Client: The site on my target, a YaeQ family protein, features a phenylalanine on a β-strand, with largely polar strands alongside. My starting design is a 66-residue minibinder.

Target: MAIKATIFKAELQVSDLDRNYFASHSLTIARHPSETDERMMVRLLAFALNADEFLAFGRGISTEDEADLAVTDLTGAIDAWIDVGLPDERRIRKASGRANRVIVYTYGGRSAEMWWNANGSALGRLDNLSVYDLAPEITRTLASRADRTMTVSCTVQDGHVYLEQDGETLEIAPHRVK

Starting binder: SLTPVQQELAAYERRLEQVKGILPLFDKAAPGMDPEERKKLRAIVAKYGEILKKVSERKIAELKAQ

Co-folded model of the target and the binder:
Amino acid sequence: MAIKATIFKAELQVSDLDRNYFASHSLTIARHPSETDERMMVRLLAFALNADEFLAFGRGISTEDEADLAVTDLTGAIDAWIDVGLPDERRIRKASGRANRVIVYTYGGRSAEMWWNANGSALGRLDNLSVYDLAPEITRTLASRADRTMTVSCTVQDGHVYLEQDGETLEIAPHRVK
Amino acid sequence: SLTPVQQELAAYERRLEQVKGILPLFDKAAPGMDPEERKKLRAIVAKYGEILKKVSERKIAELKAQ
């Protein structure tokens, strides 16, 4: 018997002034039993910040060959590999060789600091890698907004992110680490 | 050589000017989407454009009061 994911629905509007990108997305998000609401909501944020016609969530947690989110073309070539959390160096190096771009969104405060201190020298050599850190208070607020049916509006301007849900706007300034 | 407060003020002033033009930007960037969906998205863009204007205006006022 397979352990079933919990299905969340999100109506996401994106107004990205930095990319001149405006779109609506109707998303189905599978949160697996081992995934927290925090991680799921960081995946939703990563989707909003990288929204693209061919952007898709990965099928499940912890397959070595699958990104958390990816932009792929019809041949299966990976334009963007996007991971959230604290992926190990081996996974990132593999992704860097397979995809045109690799993007990592870290969170967890001290854990994310320790992760970068341990891996930053080696990862800093990867020219196609970008790393953004999300503050603990931001990801805690994101987690508290998790709901089975969500309507979310994301506006991006000059690297500042305004994420509105249920009349409350969260300002997010992802910190570029790499 | 701007101070940190002056740098932040200049940034919000630039952001305010950009968001004042959000609907023309949407109109130029809008893809060939269904006309009804385009109209709905445009209304959402206008709504959040106004919210972002108010955020920027409030922040500018706060920074000038320092």

Consultant: That is target Phe22, which meets binder Phe26 and Ala29 from helix 1, and Leu41 and Val45 from helix 2. Every structure and binding effect here is predicted rather than measured.

Client: Binder Leu52, in helix 2, rests against target Gln157 and Tyr162. Does L52N make the binder stickier?

Consultant: No, it is predicted to be far less sticky, and no reliable pose emerges. A short polar amide probably cannot replace leucine's hydrophobic cover of the tyrosine ring.

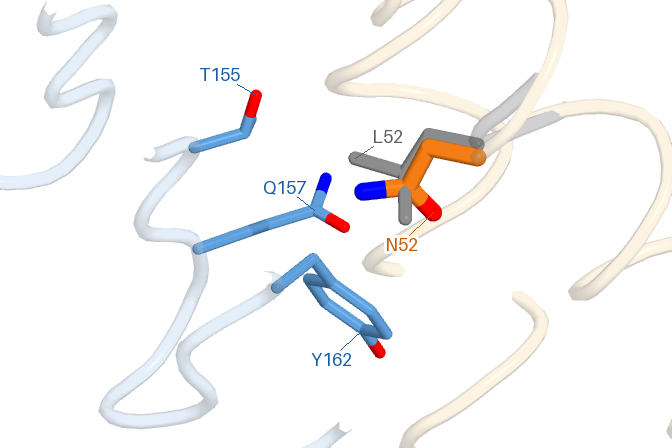
L52N overlaid on the parent's pose near target Thr155, Gln157 and Tyr162, with the old side chain gray, the new orange and target residues blue. In every panel, a dashed line is a polar contact in that particular model; the text goes by what most predictions agree on, which may be fewer bonds.

Client: Binder Leu41 contacts target Gln13, Phe22 and Ala23. Does L41I improve, impair or maintain binding?

Consultant: It likely impairs it. Isoleucine only grazes target Gln13 and Ser24. Branching nearer the backbone seems to cost it leucine's fit.

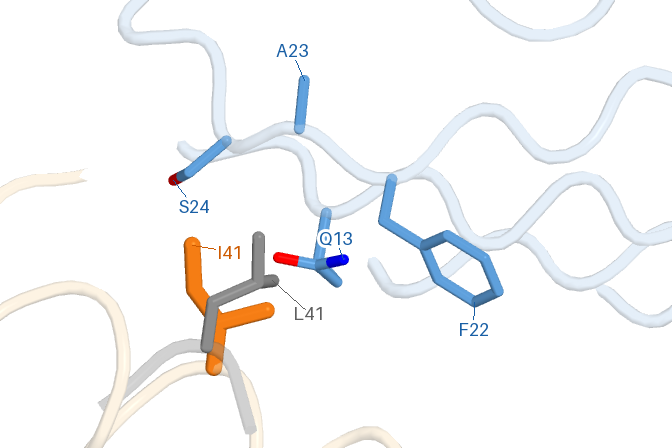
L41I beside target Gln13, Phe22, Ala23 and Ser24.

Client: Binder Phe26 lies against target Phe22, and Leu52 against Gln157 and Tyr162. How does F26M+L52V affect the bound state?

Consultant: It is strongly destabilised in the prediction, with no dependable pose. Losing an aromatic pairing or shortening the leucine could each be responsible.

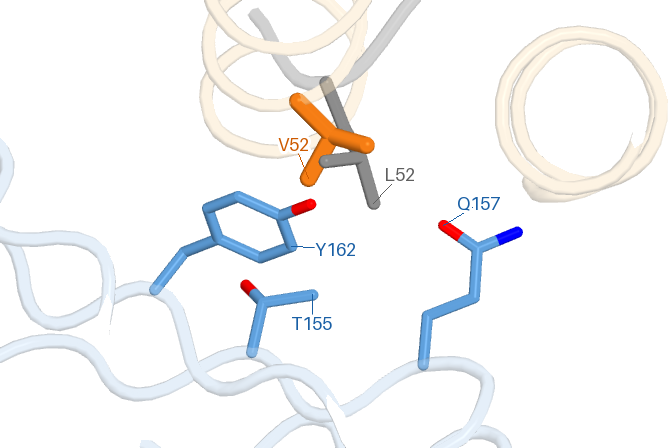
L52V near target Thr155, Gln157 and Tyr162.

Client: Binder Leu25 skims target Leu17, Asn20 and Phe22, while Tyr48 contacts Ser153 and hydrogen-bonds to Glu164. Rate L25Q+Y48E for affinity.

Consultant: Positive, most likely, and this mutant becomes the parent. Gln25 hydrogen-bonds to target Asn20 and the Leu17 backbone while resting on Leu17 and Phe22. Glu48 hydrogen-bonds to target Ser15 and Ser153. Both appear to find polar partners suited to them, though neither can take sole credit.

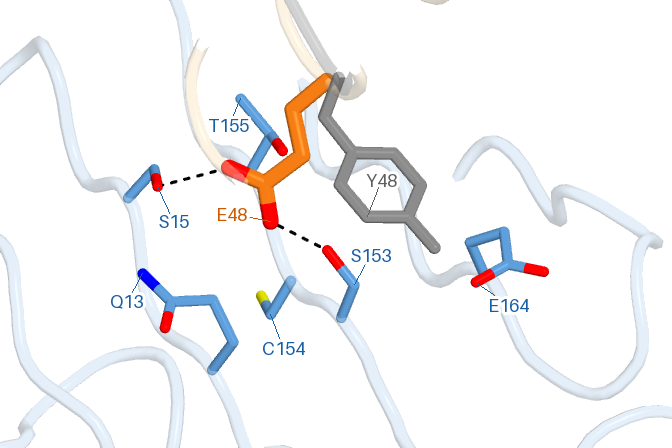
Y48E among target Gln13, Ser15, Ser153, Thr155 and Glu164.

Client: Binder Ser56, further along helix 2, has no lasting target contact. Does S56H add stickiness?

Consultant: Yes, it is predicted to be stickier, and His56 is carried forward. It hydrogen-bonds to target Gln157 and leans on Tyr162, although some contacts elsewhere lapse. The imidazole plausibly offers reach, a polar edge and a flat face that serine lacks.

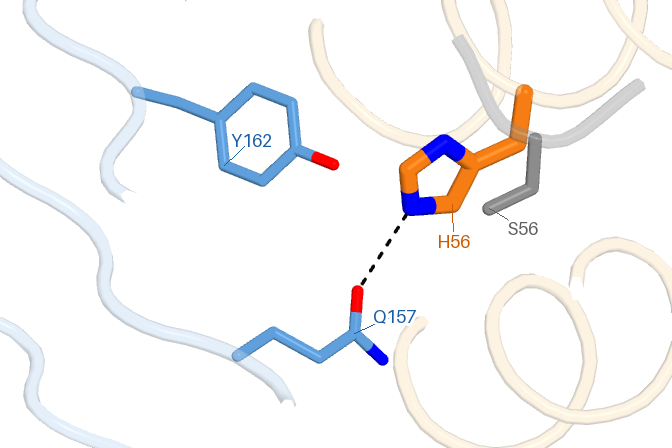
S56H beside target Gln157 and Tyr162.

Client: Binder Arg15, in helix 1, forms a salt bridge with target Asp158 and a backbone hydrogen bond with Gln157. Gln25 bonds to target Leu17 and Asn20. What is your estimate for R15Q+Q25E?

Consultant: It likely impairs binding severely, and the model finds no trustworthy pose. Gln15 lacks the positive charge, and Glu25 cannot donate a hydrogen bond to a backbone carbonyl. Either might explain it.

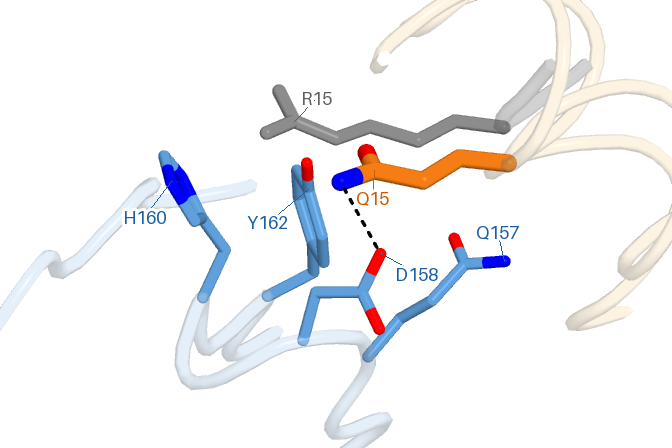
R15Q near target Gln157, Asp158, His160 and Tyr162.

Client: Binder Leu41 sits on target Gln13, Phe22 and Ala23, and Ile44 on Gln13. How would you characterise the bound state with L41W+I44S?

Consultant: Greatly destabilised, by prediction. Yet Trp41 keeps the same partners and Ser44 hydrogen-bonds to target Gln13, so the contacts don't explain it. Crowding by tryptophan or lost isoleucine packing are possibilities.

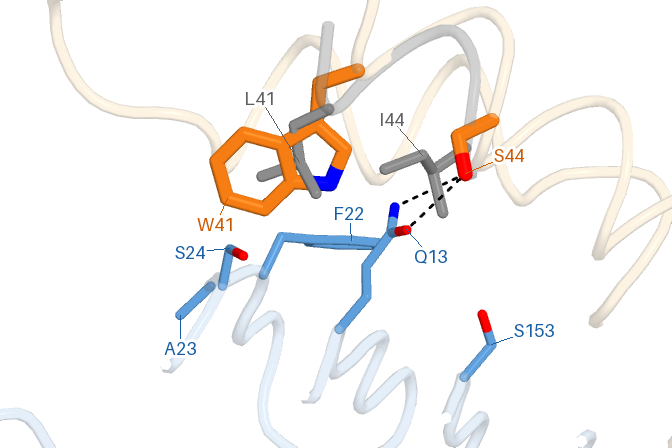
L41W+I44S beside target Gln13, Phe22, Ala23, Ser24 and Ser153.

Client: Binder Val19 only brushes target Gln157. Is V19G positive, negative or null for affinity?

Consultant: Strongly negative, most likely, with no credible pose. So faint a contact hardly accounts for that. Glycine may instead loosen helix 1 or its packing within the binder.

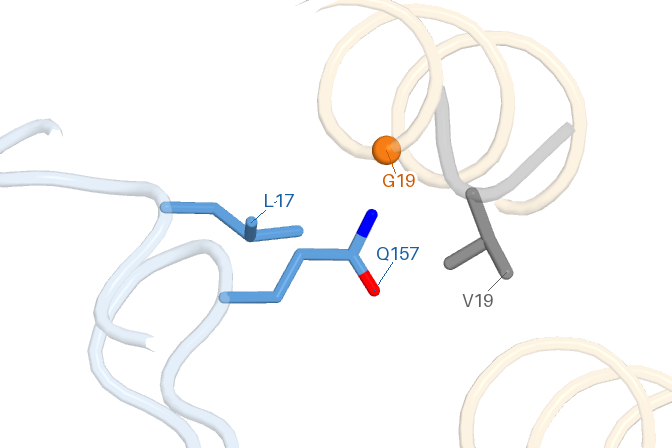
V19G overlaid on the parent's pose near target Leu17 and Gln157.

Client: Binder Arg15 pairs with target Asp158, and Glu48 now hydrogen-bonds to Ser15, Ser153 and Thr155. Is R15A+E48L stickier?

Consultant: No, the prediction is much less sticky, without a settled pose. Neither new side chain can make those polar interactions, so both may contribute.

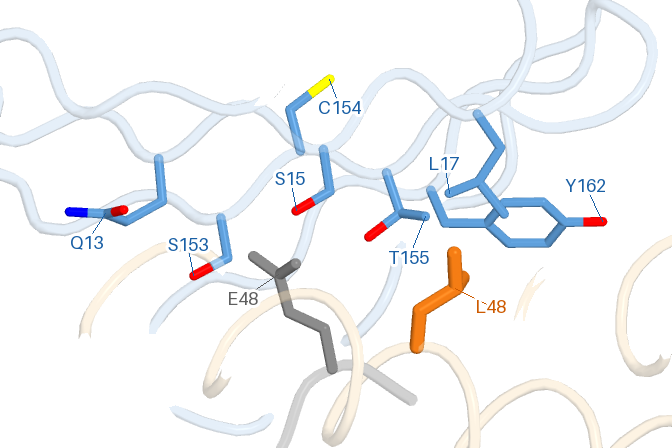
E48L overlaid on the parent's pose near target Ser15, Ser153 and Thr155.

Client: Binder Ile22 contacts target Leu17, and Glu48 has those hydroxyl partners. Estimate the effect of I22S+E48M.

Consultant: It likely impairs binding greatly. Ser22 loses touch with the target, Met48 settles against target Ser15, Leu17, Phe22 and Thr155, and the pose shifts, pulling binder Gln25 off Leu17. The new packing apparently cannot repay the lost hydrophobic contact and hydrogen bonds.

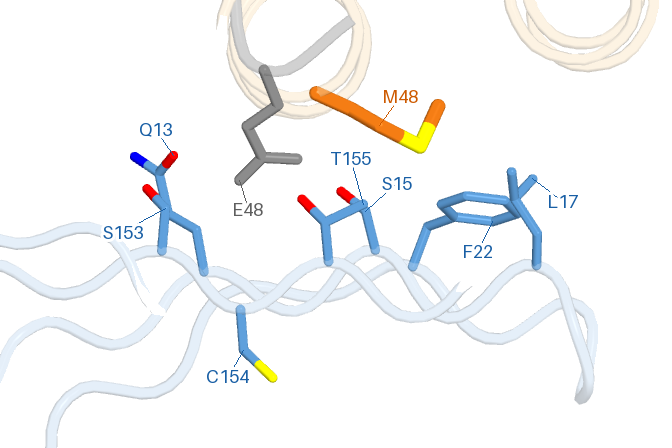
E48M among target Ser15, Leu17, Phe22, Ser153 and Thr155.

Client: Again binder Leu41 lies by target Phe22, and Glu48 by the serines. What does L41F+E48Y do to the bound state?

Consultant: It is predicted to be heavily destabilised, with no convincing pose. Added bulk may be the trouble, but the starting design accommodates Tyr48, so tyrosine is not simply forbidden there.

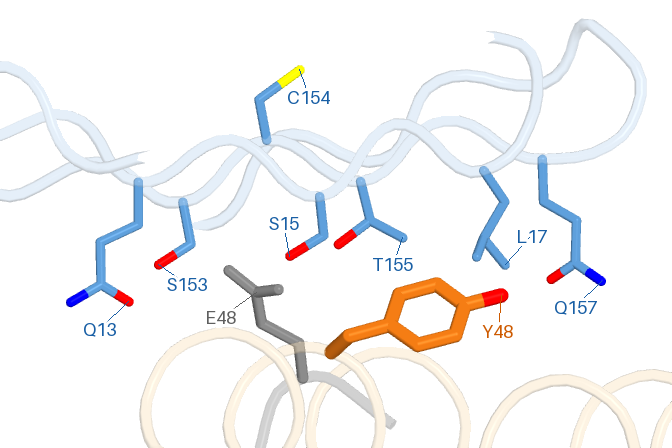
E48Y near target Gln13, Ser15, Ser153 and Thr155.

Client: Binder Gln7, early in helix 1, makes no persistent target contact. How do you rate Q7R?

Consultant: Null for affinity, most likely, so the parent stays. Arg7 finds no partner either, presumably being too far away. The bond from binder Glu48 to target Thr155 drops out at no evident cost.

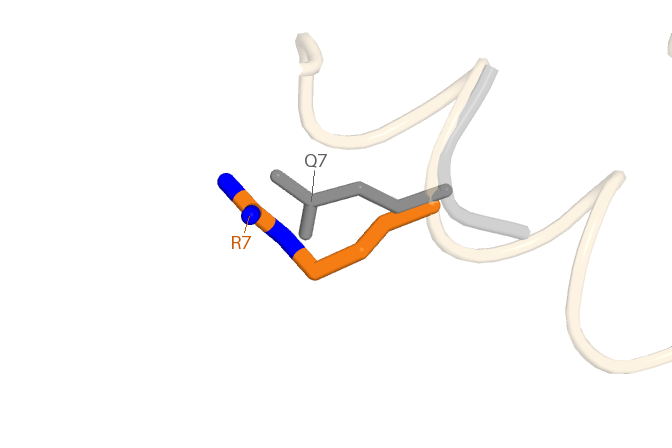
Q7R, with no target residue close enough to draw.

Client: Binder Gln18 touches target Leu17 and hydrogen-bonds to Gln157. Does Q18F make it stickier?

Consultant: No, less sticky in the model. Phe18 merely brushes target Gln157. Its ring cannot replace the hydrogen bond and seems to find little to lie against.

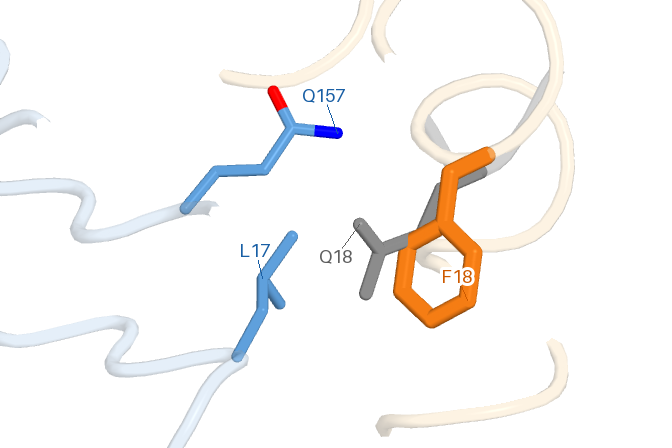
Q18F beside target Leu17 and Gln157.

Client: With Gln18 bonded to target Gln157, and Glu48 to Ser15, Ser153 and Thr155, what do you expect from Q18R+E48N?

Consultant: It likely improves binding, and both substitutions enter the parent. Arg18 forms a salt bridge with target Asp158, and Asn48 hydrogen-bonds to Gln13 and Ser153. Binder Ile51 also gains contact with target Glu164, and Val55 with Tyr162 and Thr169. A less negative binder may suit this acidic surface, though the substitutions' shares are unknown.

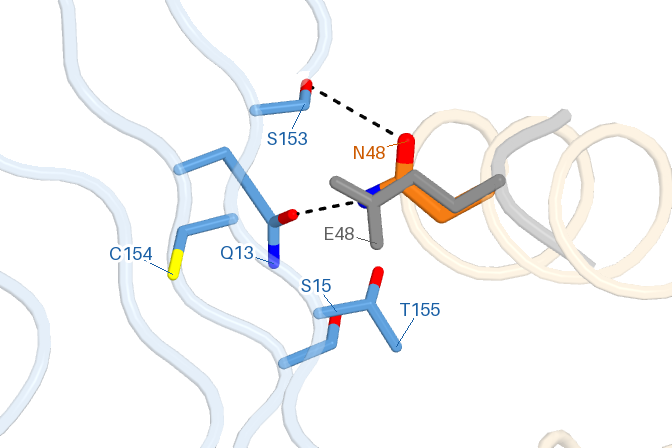
E48N among target Gln13, Ser15, Ser153 and Thr155.

Client: Binder Ala29 touches target Phe22, and Asn48 bonds to Gln13 and Ser153. What is the impact of A29T+N48E on the bound state?

Consultant: It is predicted to be destabilised. Thr29 still meets target Phe22, while Glu48 bonds to Ser15 and Ser153 instead. The returning charge or threonine's poorer fit in a helix could be the cause.

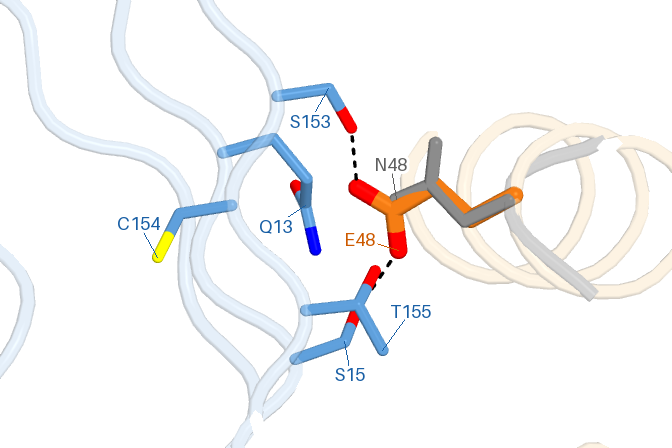
N48E among target Gln13, Ser15, Ser153 and Thr155.

Client: In this parent, binder Val19 has no steady contact. Rate V19G here.

Consultant: Negative for predicted affinity. Gly19 makes a backbone hydrogen bond with target Gln157, but binder Arg15 loses its salt bridge and His56 its bond to Gln157. Valine may help hold the surrounding interface in position.

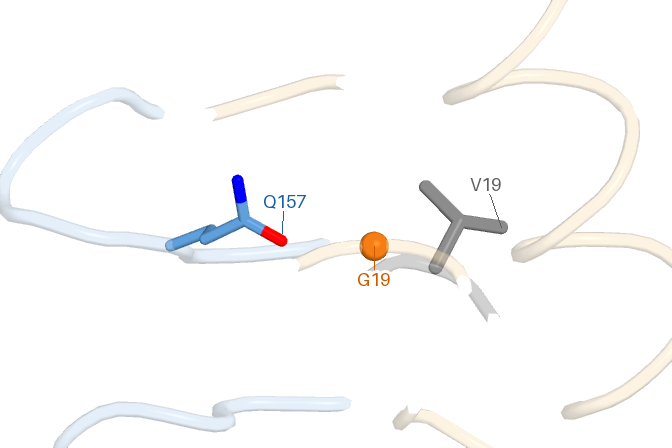
V19G beside target Gln157.

Client: Binder Gln25 engages target Leu17, Asn20 and Phe22, and Leu52 rests on Tyr162. Is Q25E+L52M stickier?

Consultant: No, it is expected to be less sticky. Met52 contacts target Thr155 and Tyr162, but Glu25 only skims Asn20 and Phe22. Binder Arg18 leaves Asp158 for target Leu17 and Asn20, perhaps filling in for the missing amide donor. Methionine's part is not isolated.

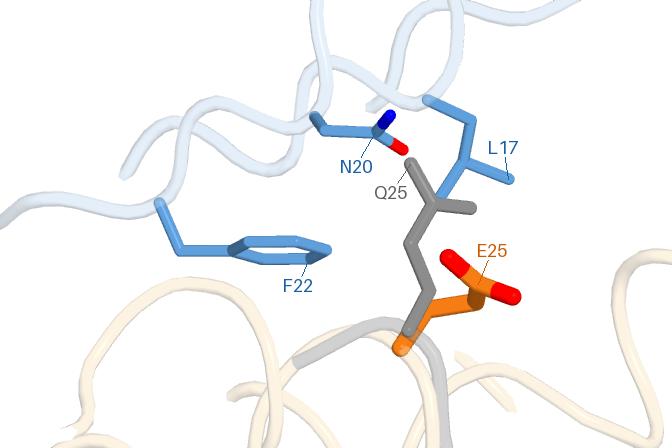
Q25E near target Leu17, Asn20 and Phe22.

Client: Which design is best overall?

Consultant: The one carrying Q18R+L25Q+Y48N+S56H. It is predicted to bind far better than the start, with a confidently modelled interface.

Final binder: SLTPVQQELAAYERRLERVKGILPQFDKAAPGMDPEERKKLRAIVAKNGEILKKVHERKIAELKAQ

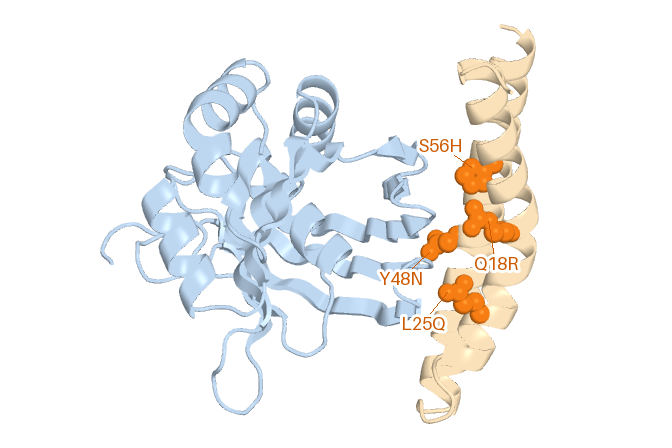
The final complex, with the target pale blue, the binder pale orange and side chains differing from the start as orange spheres.

Client: So what does this target want?

Consultant: The predictions favor hydrophobic packing bordered by well-matched polar groups. Around target Phe22, they retain binder Phe26, Ala29, Leu41 and Val45, with Ile44 on Gln13 and Ile22 on Leu17. Target Tyr162 takes binder Leu52, Val55 and His56, the histidine also bonding to Gln157.

On the polar side, they favor arginines at binder 15 and 18 for target Asp158, glutamine at 25 for Asn20 and the Leu17 backbone, and asparagine at 48 for Gln13 and Ser153. Support for these comes largely from paired substitutions.

Single substitutions argue against phenylalanine at binder 18, glycine at 19, isoleucine at 41 and asparagine at 52. More tentatively, the predictions disfavor losing Arg15, glutamate at 25, aromatics at 41 and purely hydrophobic side chains at 48.